# Reshaping a nanobody against a Natronococcus DUF7344 protein

The starting design was a nanobody (VHH) that sat against its target, a DUF7344 domain-containing protein from Natronococcus, mainly through CDR3 and CDR2. All structures here were modelled, and every effect on binding came from computation rather than experiment. Residues are numbered sequentially along each chain, not by an antibody scheme.

Target sequence: MGSENYTVSVSHRSDEILSSLSNTQRRRVMLYLQQEGPASKSEIAHQLITWKYDSHSDEISDKAVKRVKMNLHHKHLPELKDAGLVEYDRRSEMVLVRDLPELAELCLDHCESADLPS

Starting nanobody: EVQLVESGGGLVQPGGSLRLSCAASGRTFSELSFGWFRQAPGKGRELVASIKWRRGRTYYPDSVEGRFTISRDNAKRMVYLQMNSLRAEDTAVYYCAAFERSKRGGNEIYWGQGTQVTVSS

Modelled complex:
């Protein structure tokens, strides 16, 4: 129970947070939840599609929409949940942030102007 | 802590309309986002409308888009759900929910006790 075990746990936690936030779409999910509060997967997907295609919705294929939804459901939300950055309520399908680690907050604040359109 | 009280549920015929109300107290109303959820027996709670705190942006799933409208009145501390063109599958207990926004954590979902909506001949 020495300091090495504690230090390894803290380093591992930082690696999890940074790895989960190394993707623009995952950062956009977190930024949306910070700004708008809890949201359903469908609401988040809708916003990610809007940001990805820059409001050219009449040019967005059904296949591209399905890809965004599938990546959100199978990859992004699980990675954020595994990193402890979101909670996912299976009963209501709402996604929320209860306790945002300071490291995650700093990363999101730093990247916000690049990740989100004005 | 946020307290929510729903009203306006009842029995209505298919094709009819109903307006649900939700009175909110306890926290600064203008800093909360709100949603209406419904729950049919044996199912989870399904979001049917949400309205965001700052600019009133709304979101609706495909199942109710064009038929349901959420609105808020900050002065009266009220949230509304106007339901038009009601169908049998809209039958459920409807819940008002309030969401905290947070940059630093502490997001909570606060729930009302629910109001029954029944769409039947």
């Amino acid at each position: 129970m020495g300091s090495e075990n504690y230090t390894v746990s803290v380093s591992h936690r930082s690696d999890e947070i940074l790895s989960s936030l190394s993707n623009t779409q995952r950062r956009r999910v977190m930024l949306y939840l910070q700004q708008e509060g809890p949201a359903s997967k469908s609401e988040i997907a809708h916003q990610l599609i809007t940001w990805k295609y820059d409001s050219h919705s009449d040019e967005i294929s059904d296949k591209a929409v399905k890809r965004v939804k599938m990546n959100l459901h199978h990859k992004h939300l699980p990675e954020l949940k595994d990193a402890g950055l979101v909670e996912y309520d299976r009963r209501s399908e709402m996604v929320l942030v209860r306790d945002l680690p300071e490291l995650a907050e700093l990363c999101l604040d730093h990247c916000e102007s690049a990740d989100l359109p004005s | 802590e946020v307290q929510l009280v729903e009203s306006g549920g009842g029995l209505v015929q298919p094709g009819g309309s109903l307006r649900l109300s939700c009175a909110a107290s306890g926290r600064t109303f203008s800093e909360l986002s709100f949603g209406w959820f419904r729950q049919a027996p044996g199912k989870g709670r399904e979001l049917v409308a949400s309205i965001k705190w700052r600019r009133g942006r709304t979101y609706y799933p495909d199942s109710v888009e064009g038929r349901f409208t959420i609105s808020r009145d900050n002065a009266k501390r009220m949230v509304y759900l106007q339901m038009n063109s009601l169908r049998a599958e809209d039958t459920a207990v409807y819940y008002c929910a309030a969401f905290e926004r947070s940059k630093r954590g502490g997001n909570e979902i606060y729930w009302g006790q629910g109001t029954q909506v029944t769409v039947s001949s």

In CDR3, Gly106 and Asn107 paired with the target backbone at Arg98 and Val97, while Phe99 and Ile109 rested on target Pro38 and Met94. Nanobody Lys103, Arg104 and Glu108 formed salt bridges with target Asp109, Glu105 and Arg98, respectively. In CDR2, Lys52 reached target Glu36 and Glu43. Each design below was made from, and compared with, the best so far, called the template.

## 1. E100I+E108W+I109V

Together, E100I+E108W+I109V were predicted to weaken binding greatly. No reliable pose emerged, so the new contacts were unknown. In the template, Glu100 only grazed target Pro38, but Glu108 paired with target Arg98 and Ile109 covered target Pro38 and Met94. Removing that charge and shortening the hydrophobic side chain could both have contributed.

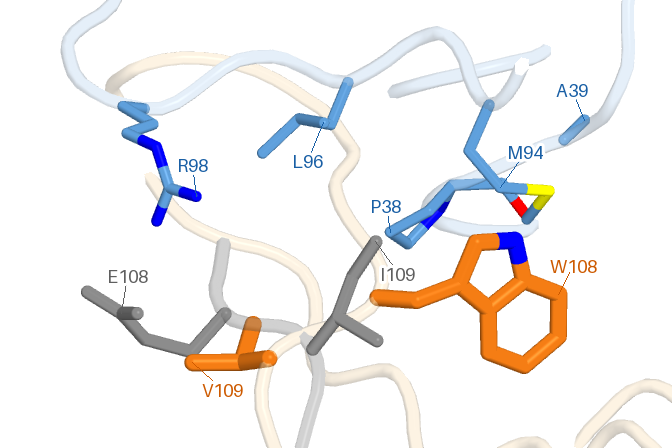
I109V and E108W, laid onto the template's pose, near target Pro38, Met94 and Arg98, with old side chains gray, new ones orange and target residues blue. In every panel, a dashed line is a polar contact in that particular model; the text counts only contacts that most of the models share.

## 2. G105W

The single replacement G105W was predicted to diminish binding. Nanobody Gly105 had lain loosely beside the target loop from Val97 to Leu100, and tryptophan made no firm contact there either. Nanobody Arg101 gained packing on target Gln35, but Asn107 lost its packing on target Val97. The large ring may have disturbed CDR3 without finding a surface to cover.

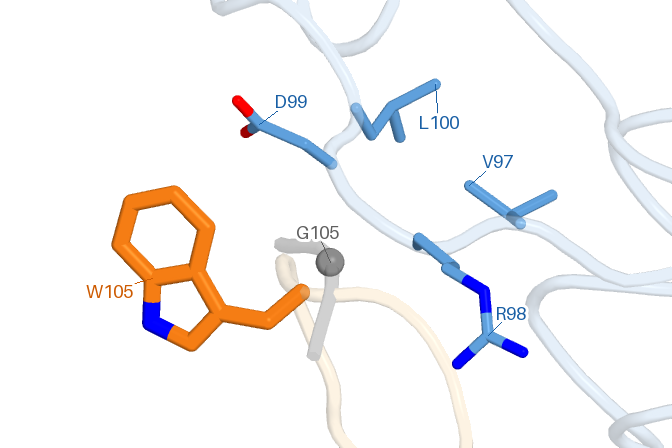
G105W beside target Val97, Arg98, Asp99 and Leu100.

## 3. S33F+K52V+S102W

With S33F+K52V+S102W, binding was predicted to weaken sharply, and the complex could not be modelled with confidence. Ser33 in CDR1 and Ser102 in CDR3 had been marginal contacts. Lys52, however, had bonded to the backbone of target Glu36 and paired with target Glu43, which valine's side chain cannot do. The new aromatic rings may also have been hard to accommodate.

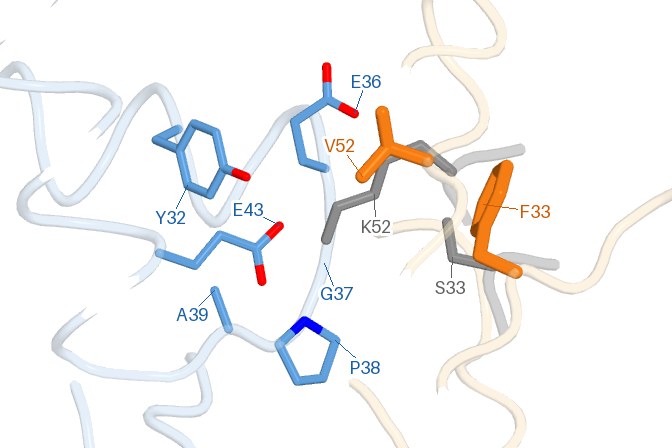
K52V and S33F near target Glu36, Pro38 and Glu43.

## 4. G105S+G106S

G105S+G106S was predicted to strengthen binding, and this design became the template. Ser105 remained only lightly in contact, while Ser106 exchanged glycine's backbone bond with target Arg98 for a hydrogen bond to the backbone of target Asp99. Neighbouring Asn107 gained contacts with target Leu33 and Gly37, although CDR2 lost some with target Gln35 and Glu36. Serine is less flexible than glycine, so the pair may have steadied CDR3.

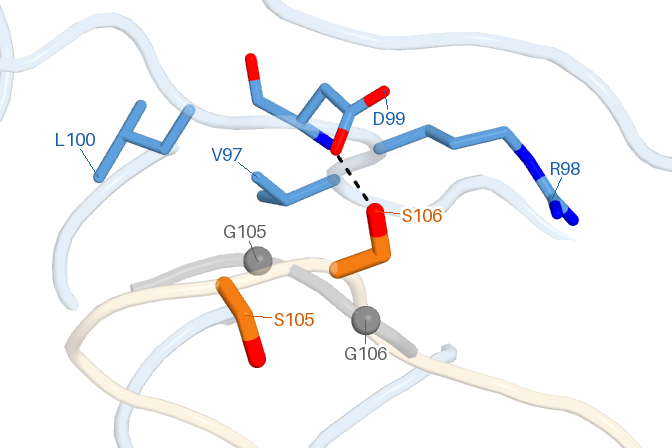
G105S and G106S along target Val97 to Leu100.

## 5. R57S+F99P+R104M

The combination R57S+F99P+R104M was predicted to weaken binding. Nanobody Pro99 still touched target Pro38 but, unlike phenylalanine, did not reach Met94. Met104 kept the packing on target Glu105 without arginine's salt bridge. Ser57 gave up only a faint contact, so the CDR3 losses seemed the likelier causes.

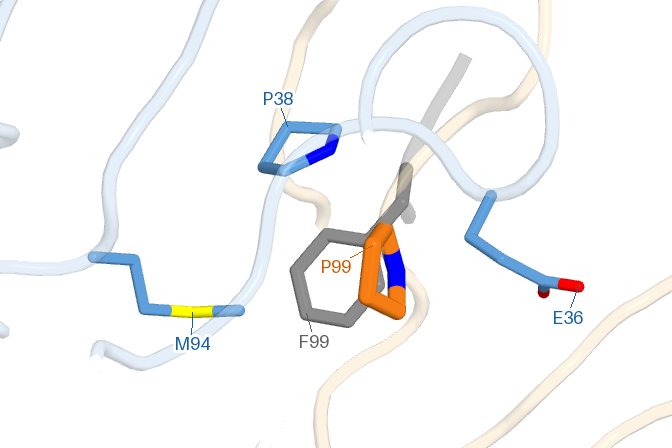
F99P near target Glu36, Pro38 and Met94.

## 6. Y59S+S105N+I109L

A large loss of binding was predicted for Y59S+S105N+I109L, which had no dependable pose. Tyr59 and Ser105 had touched the target only lightly in the template, whereas Ile109 had packed against target Pro38, Asp89, Met94 and Leu96. Leucine branches farther from the backbone and might have fitted that patch poorly, but it was not tested alone.

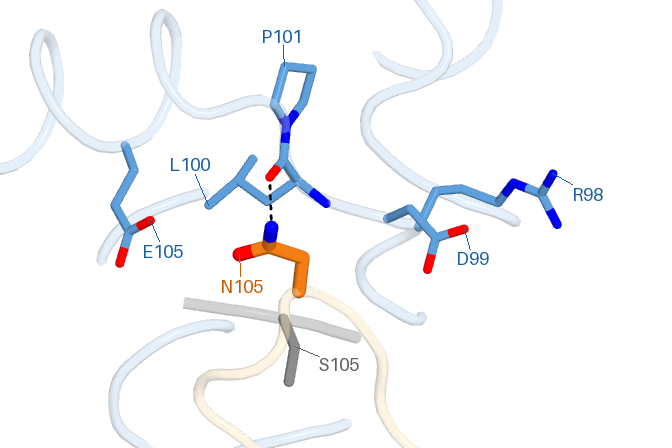
S105N near target Asp99, Leu100 and Glu105.

## 7. R57T+S105L

R57T+S105L was predicted to diminish binding. Thr57 lost arginine's glancing contact with target Gln47. Leu105, in contrast, did more than serine had, forming backbone hydrogen bonds with target Asp99 and Leu100 and packing on the latter. These contacts did not explain the decline.

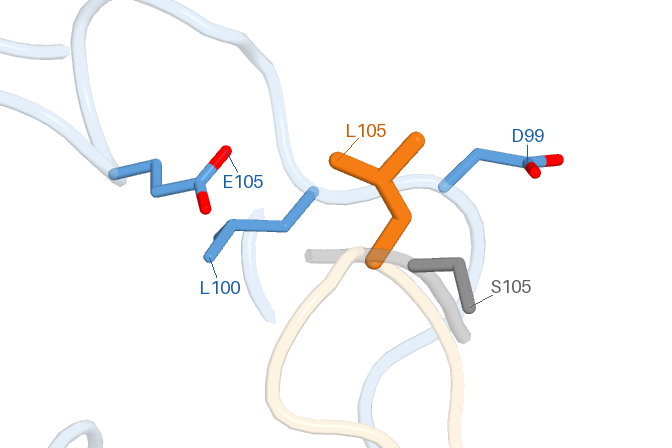
S105L beside target Asp99, Leu100 and Glu105.

## 8. S33A+K52V+I109L

Binding was predicted to weaken greatly with S33A+K52V+I109L, and the nanobody's placement was uncertain. Ser33 had contributed little, but Val52 could not keep lysine's salt bridge with target Glu43, and Leu109 altered the side chain covering target Pro38 and Met94. Both replacements had appeared in earlier designs that lost their pose, casting suspicion on each without isolating either.

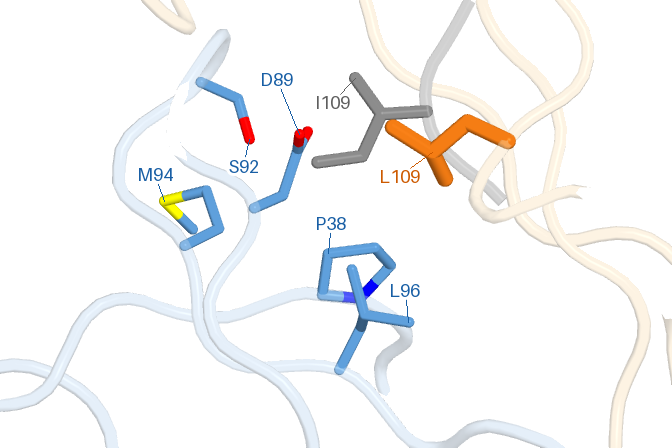
I109L near target Pro38, Asp89, Met94 and Leu96.

## 9. N107Y

On its own, N107Y was predicted to boost binding, and it was carried into the template. Asparagine's side chain had bonded to the target backbone at Leu33 and Val97. Tyrosine bonded instead at Gln34 and Gly37, kept the packing on Gly37 and Pro38, and retained the main-chain pairing with Val97. A flat ring with a polar tip apparently suited this loop, where glycine leaves the backbone exposed. The gain came even though nanobody Ile109 lost its packing on target Met94 and Leu96.

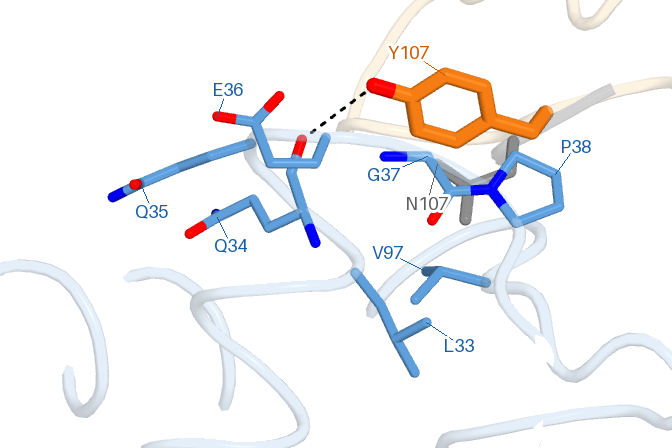
N107Y against target Leu33 to Pro38 and Val97.

## 10. W53R+S105G

W53R+S105G was predicted to weaken binding. In CDR2, Arg53 made a hydrogen bond to the backbone of target Gln35, which tryptophan had only brushed. Gly105, however, lost serine's packing on target Gln34, and framework Arg45 lost its backbone bond with target Arg91. These losses, or a more flexible CDR3, may have outweighed the new contacts.

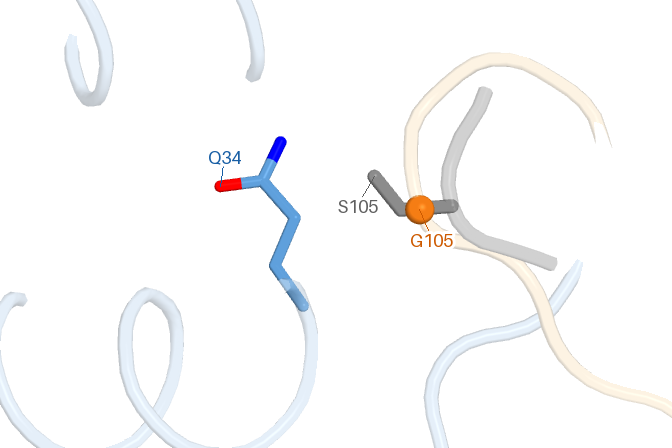
S105G beside target Gln34.

## 11. K52H+Y107F

K52H+Y107F was predicted to leave binding essentially unchanged, and the template was kept. His52 lacked the salt bridge with target Glu43 but formed hydrogen bonds with target Gln35 and Glu36. Phe107 lost the bonds to target Gln34 and Gly37 while still packing on Gly37 and Pro38. This suggested that the ring mattered more than its hydroxyl, although histidine could have compensated.

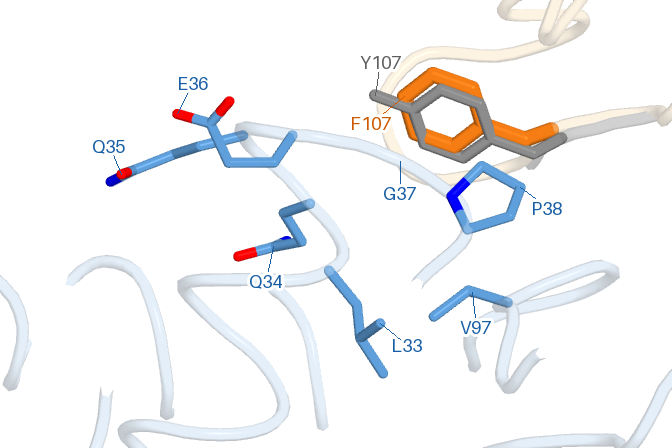
Y107F near target Gln34, Gly37, Pro38 and Val97.

## 12. K52Y+S105G

The pair K52Y+S105G was predicted to diminish binding. Tyr52 packed on target Glu36, Gly37 and Glu43, but offered Glu43 a neutral hydrogen bond in place of a salt bridge. Gly105 again lost the packing on target Gln34, and nanobody Tyr107 traded its bonds to target Gln34 and Gly37 for a bond to Glu36. Either replacement could have been responsible.

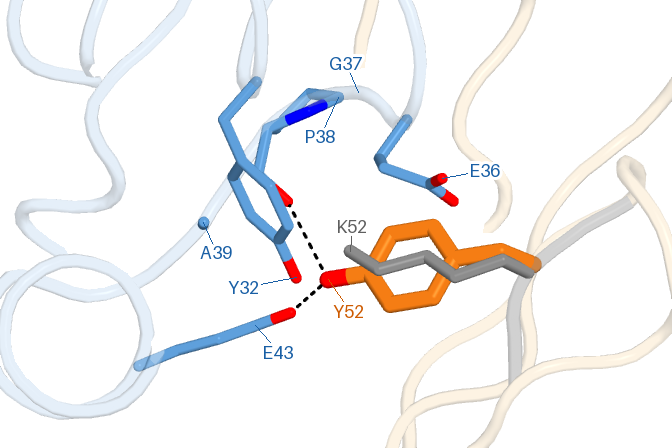
K52Y near target Glu36, Gly37, Pro38 and Glu43.

## 13. Y59R+F99Y+Y107F

Y59R+F99Y+Y107F was predicted to weaken binding severely. Arg59 bonded to target His46 but gave up tyrosine's hold on target Ser42 and Glu43, and nanobody Lys52 lost its salt bridge. Tyr99 packed on the same residues as phenylalanine, while Phe107 again shed tyrosine's side-chain bonds. Because Phe107 had been tolerated in design 11, the disturbance of CDR2 was a plausible cause, though Tyr99 could not be excluded.

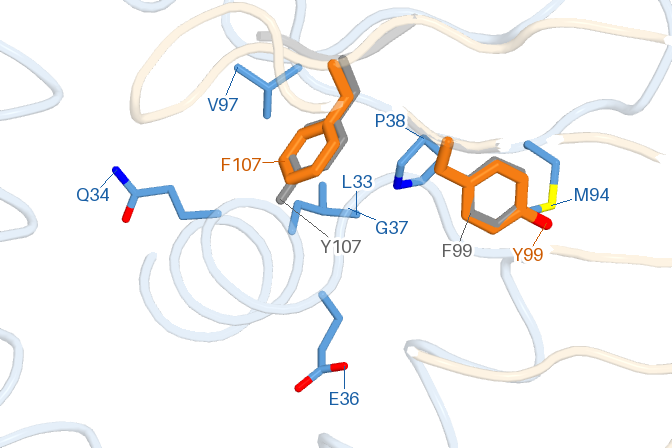
Y107F and F99Y near target Gln34, Gly37, Pro38 and Met94.

## 14. R57P+Y107W+E108D

R57P+Y107W+E108D was predicted to strengthen binding, and all three replacements entered the template. Trp107 extended the ring's packing to target Glu36 and bonded to the target backbone at Leu33 and Gln34. The shorter Asp108 preserved the salt bridge with target Arg98, and Pro57 made no lasting contact. Nanobody Ser105 now paired with the backbone of target Asp99 and Leu100 and packed on target Glu105. CDR3 appeared to have settled more closely, though no single replacement could be credited.

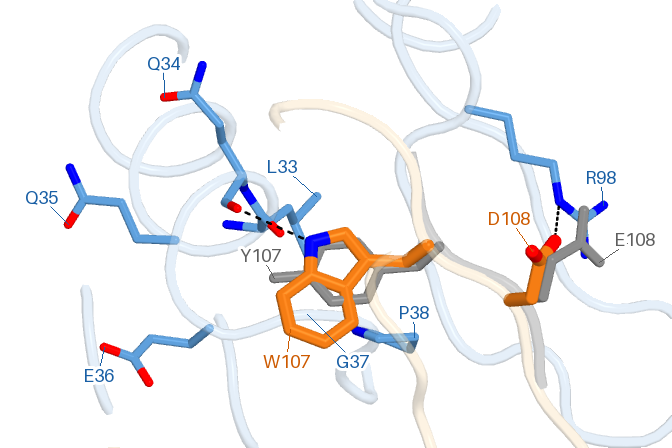
Y107W and E108D near target Leu33 to Pro38 and Arg98.

## 15. S105K+W107N+I109L

For S105K+W107N+I109L, binding was predicted to diminish sharply. Lys105 packed on target Arg98 but lost serine's bonds to target Gln34, Asp99, Leu100 and Glu105. Asn107 merely grazed target Leu96, without the backbone pairing tryptophan had made, and Leu109 kept target Pro38 but lost Asp89. CDR3 seemed to have slipped from its seat.

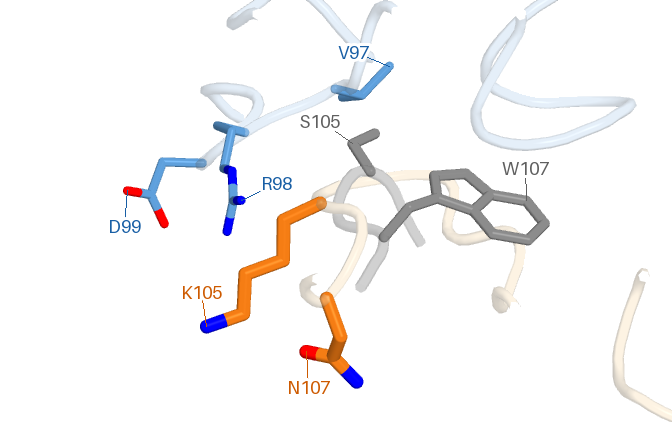
W107N and S105K near target Val97, Arg98 and Asp99, with the old binder laid onto the new pose.

## 16. K52Y+R104K+S105G

K52Y+R104K+S105G was predicted to weaken binding greatly. Lys104 preserved arginine's salt bridges with target Glu105 and Asp109, but Tyr52 again reduced the salt bridge with target Glu43 to a hydrogen bond. Gly105 lost serine's whole hydrogen-bond network. The fall was larger than in design 12, perhaps because Ser105 did more in this template.

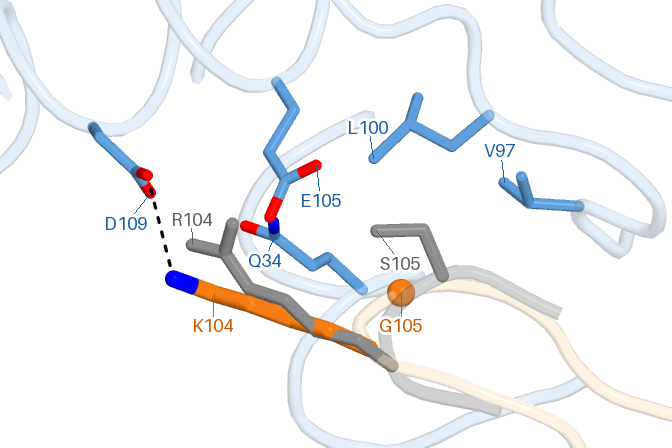
S105G and R104K near target Gln34, Leu100, Glu105 and Asp109.

## 17. K52R+S105G+W107N

A steep drop in binding was predicted for K52R+S105G+W107N. Arg52 kept the salt bridge with target Glu43 and added a bond to the backbone of target Pro38. Gly105 lost serine's bonds, however, and Asn107 still held target Val97, Gly37 and Pro38 but no longer engaged Leu33, Gln34 or Glu36. The CDR3 reversions therefore seemed the likelier cause.

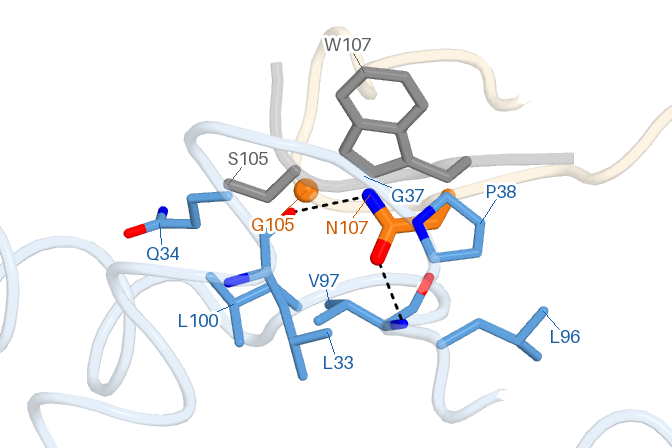
W107N and S105G near target Leu33, Gln34, Gly37, Pro38 and Val97.

## The resulting nanobody

Design 14 was the best overall. It differed from the start by R57P+G105S+G106S+N107W+E108D, had a confidently modelled interface and was predicted to bind far more strongly.

Final sequence: EVQLVESGGGLVQPGGSLRLSCAASGRTFSELSFGWFRQAPGKGRELVASIKWRRGPTYYPDSVEGRFTISRDNAKRMVYLQMNSLRAEDTAVYYCAAFERSKRSSWDIYWGQGTQVTVSS

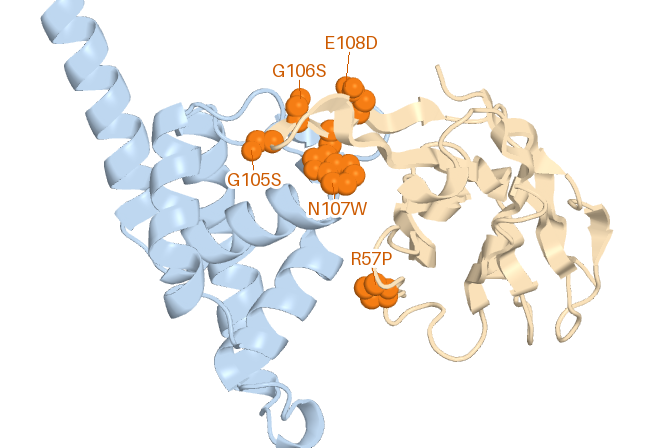
The final complex, with the target pale blue, the nanobody pale orange and side chains that differ from the start as orange spheres.

## What the predictions favored for this target

The predictions favored a CDR3 that paired with the target backbone from Val97 to Leu100 while laying an aromatic ring on target Gly37 and Pro38. Nanobody position 107 supplied that ring: tyrosine gave an isolated gain, and tryptophan was present in the best design. Small polar serines suited positions 105 and 106. Every design that swapped Ser105 for glycine or a larger residue fared worse, although each carried other replacements.

Around this core, the favored arrangement had Phe99 and Ile109 on target Pro38, an acidic residue at 108 facing target Arg98, and basic residues at 103 and 104 facing target Asp99, Glu105 and Asp109. In CDR2, Lys52 and Tyr59 held the region around target Glu43, with histidine tolerated at 52 in one combination. Framework Phe37, Arg45, Leu47 and Trp111 covered target Arg91, Ser92 and Met94.

The predictions argued against tryptophan at 105 and, on the evidence of combined replacements only, against valine or tyrosine at 52, replacing Tyr59 or Ile109, and returning to asparagine at 107.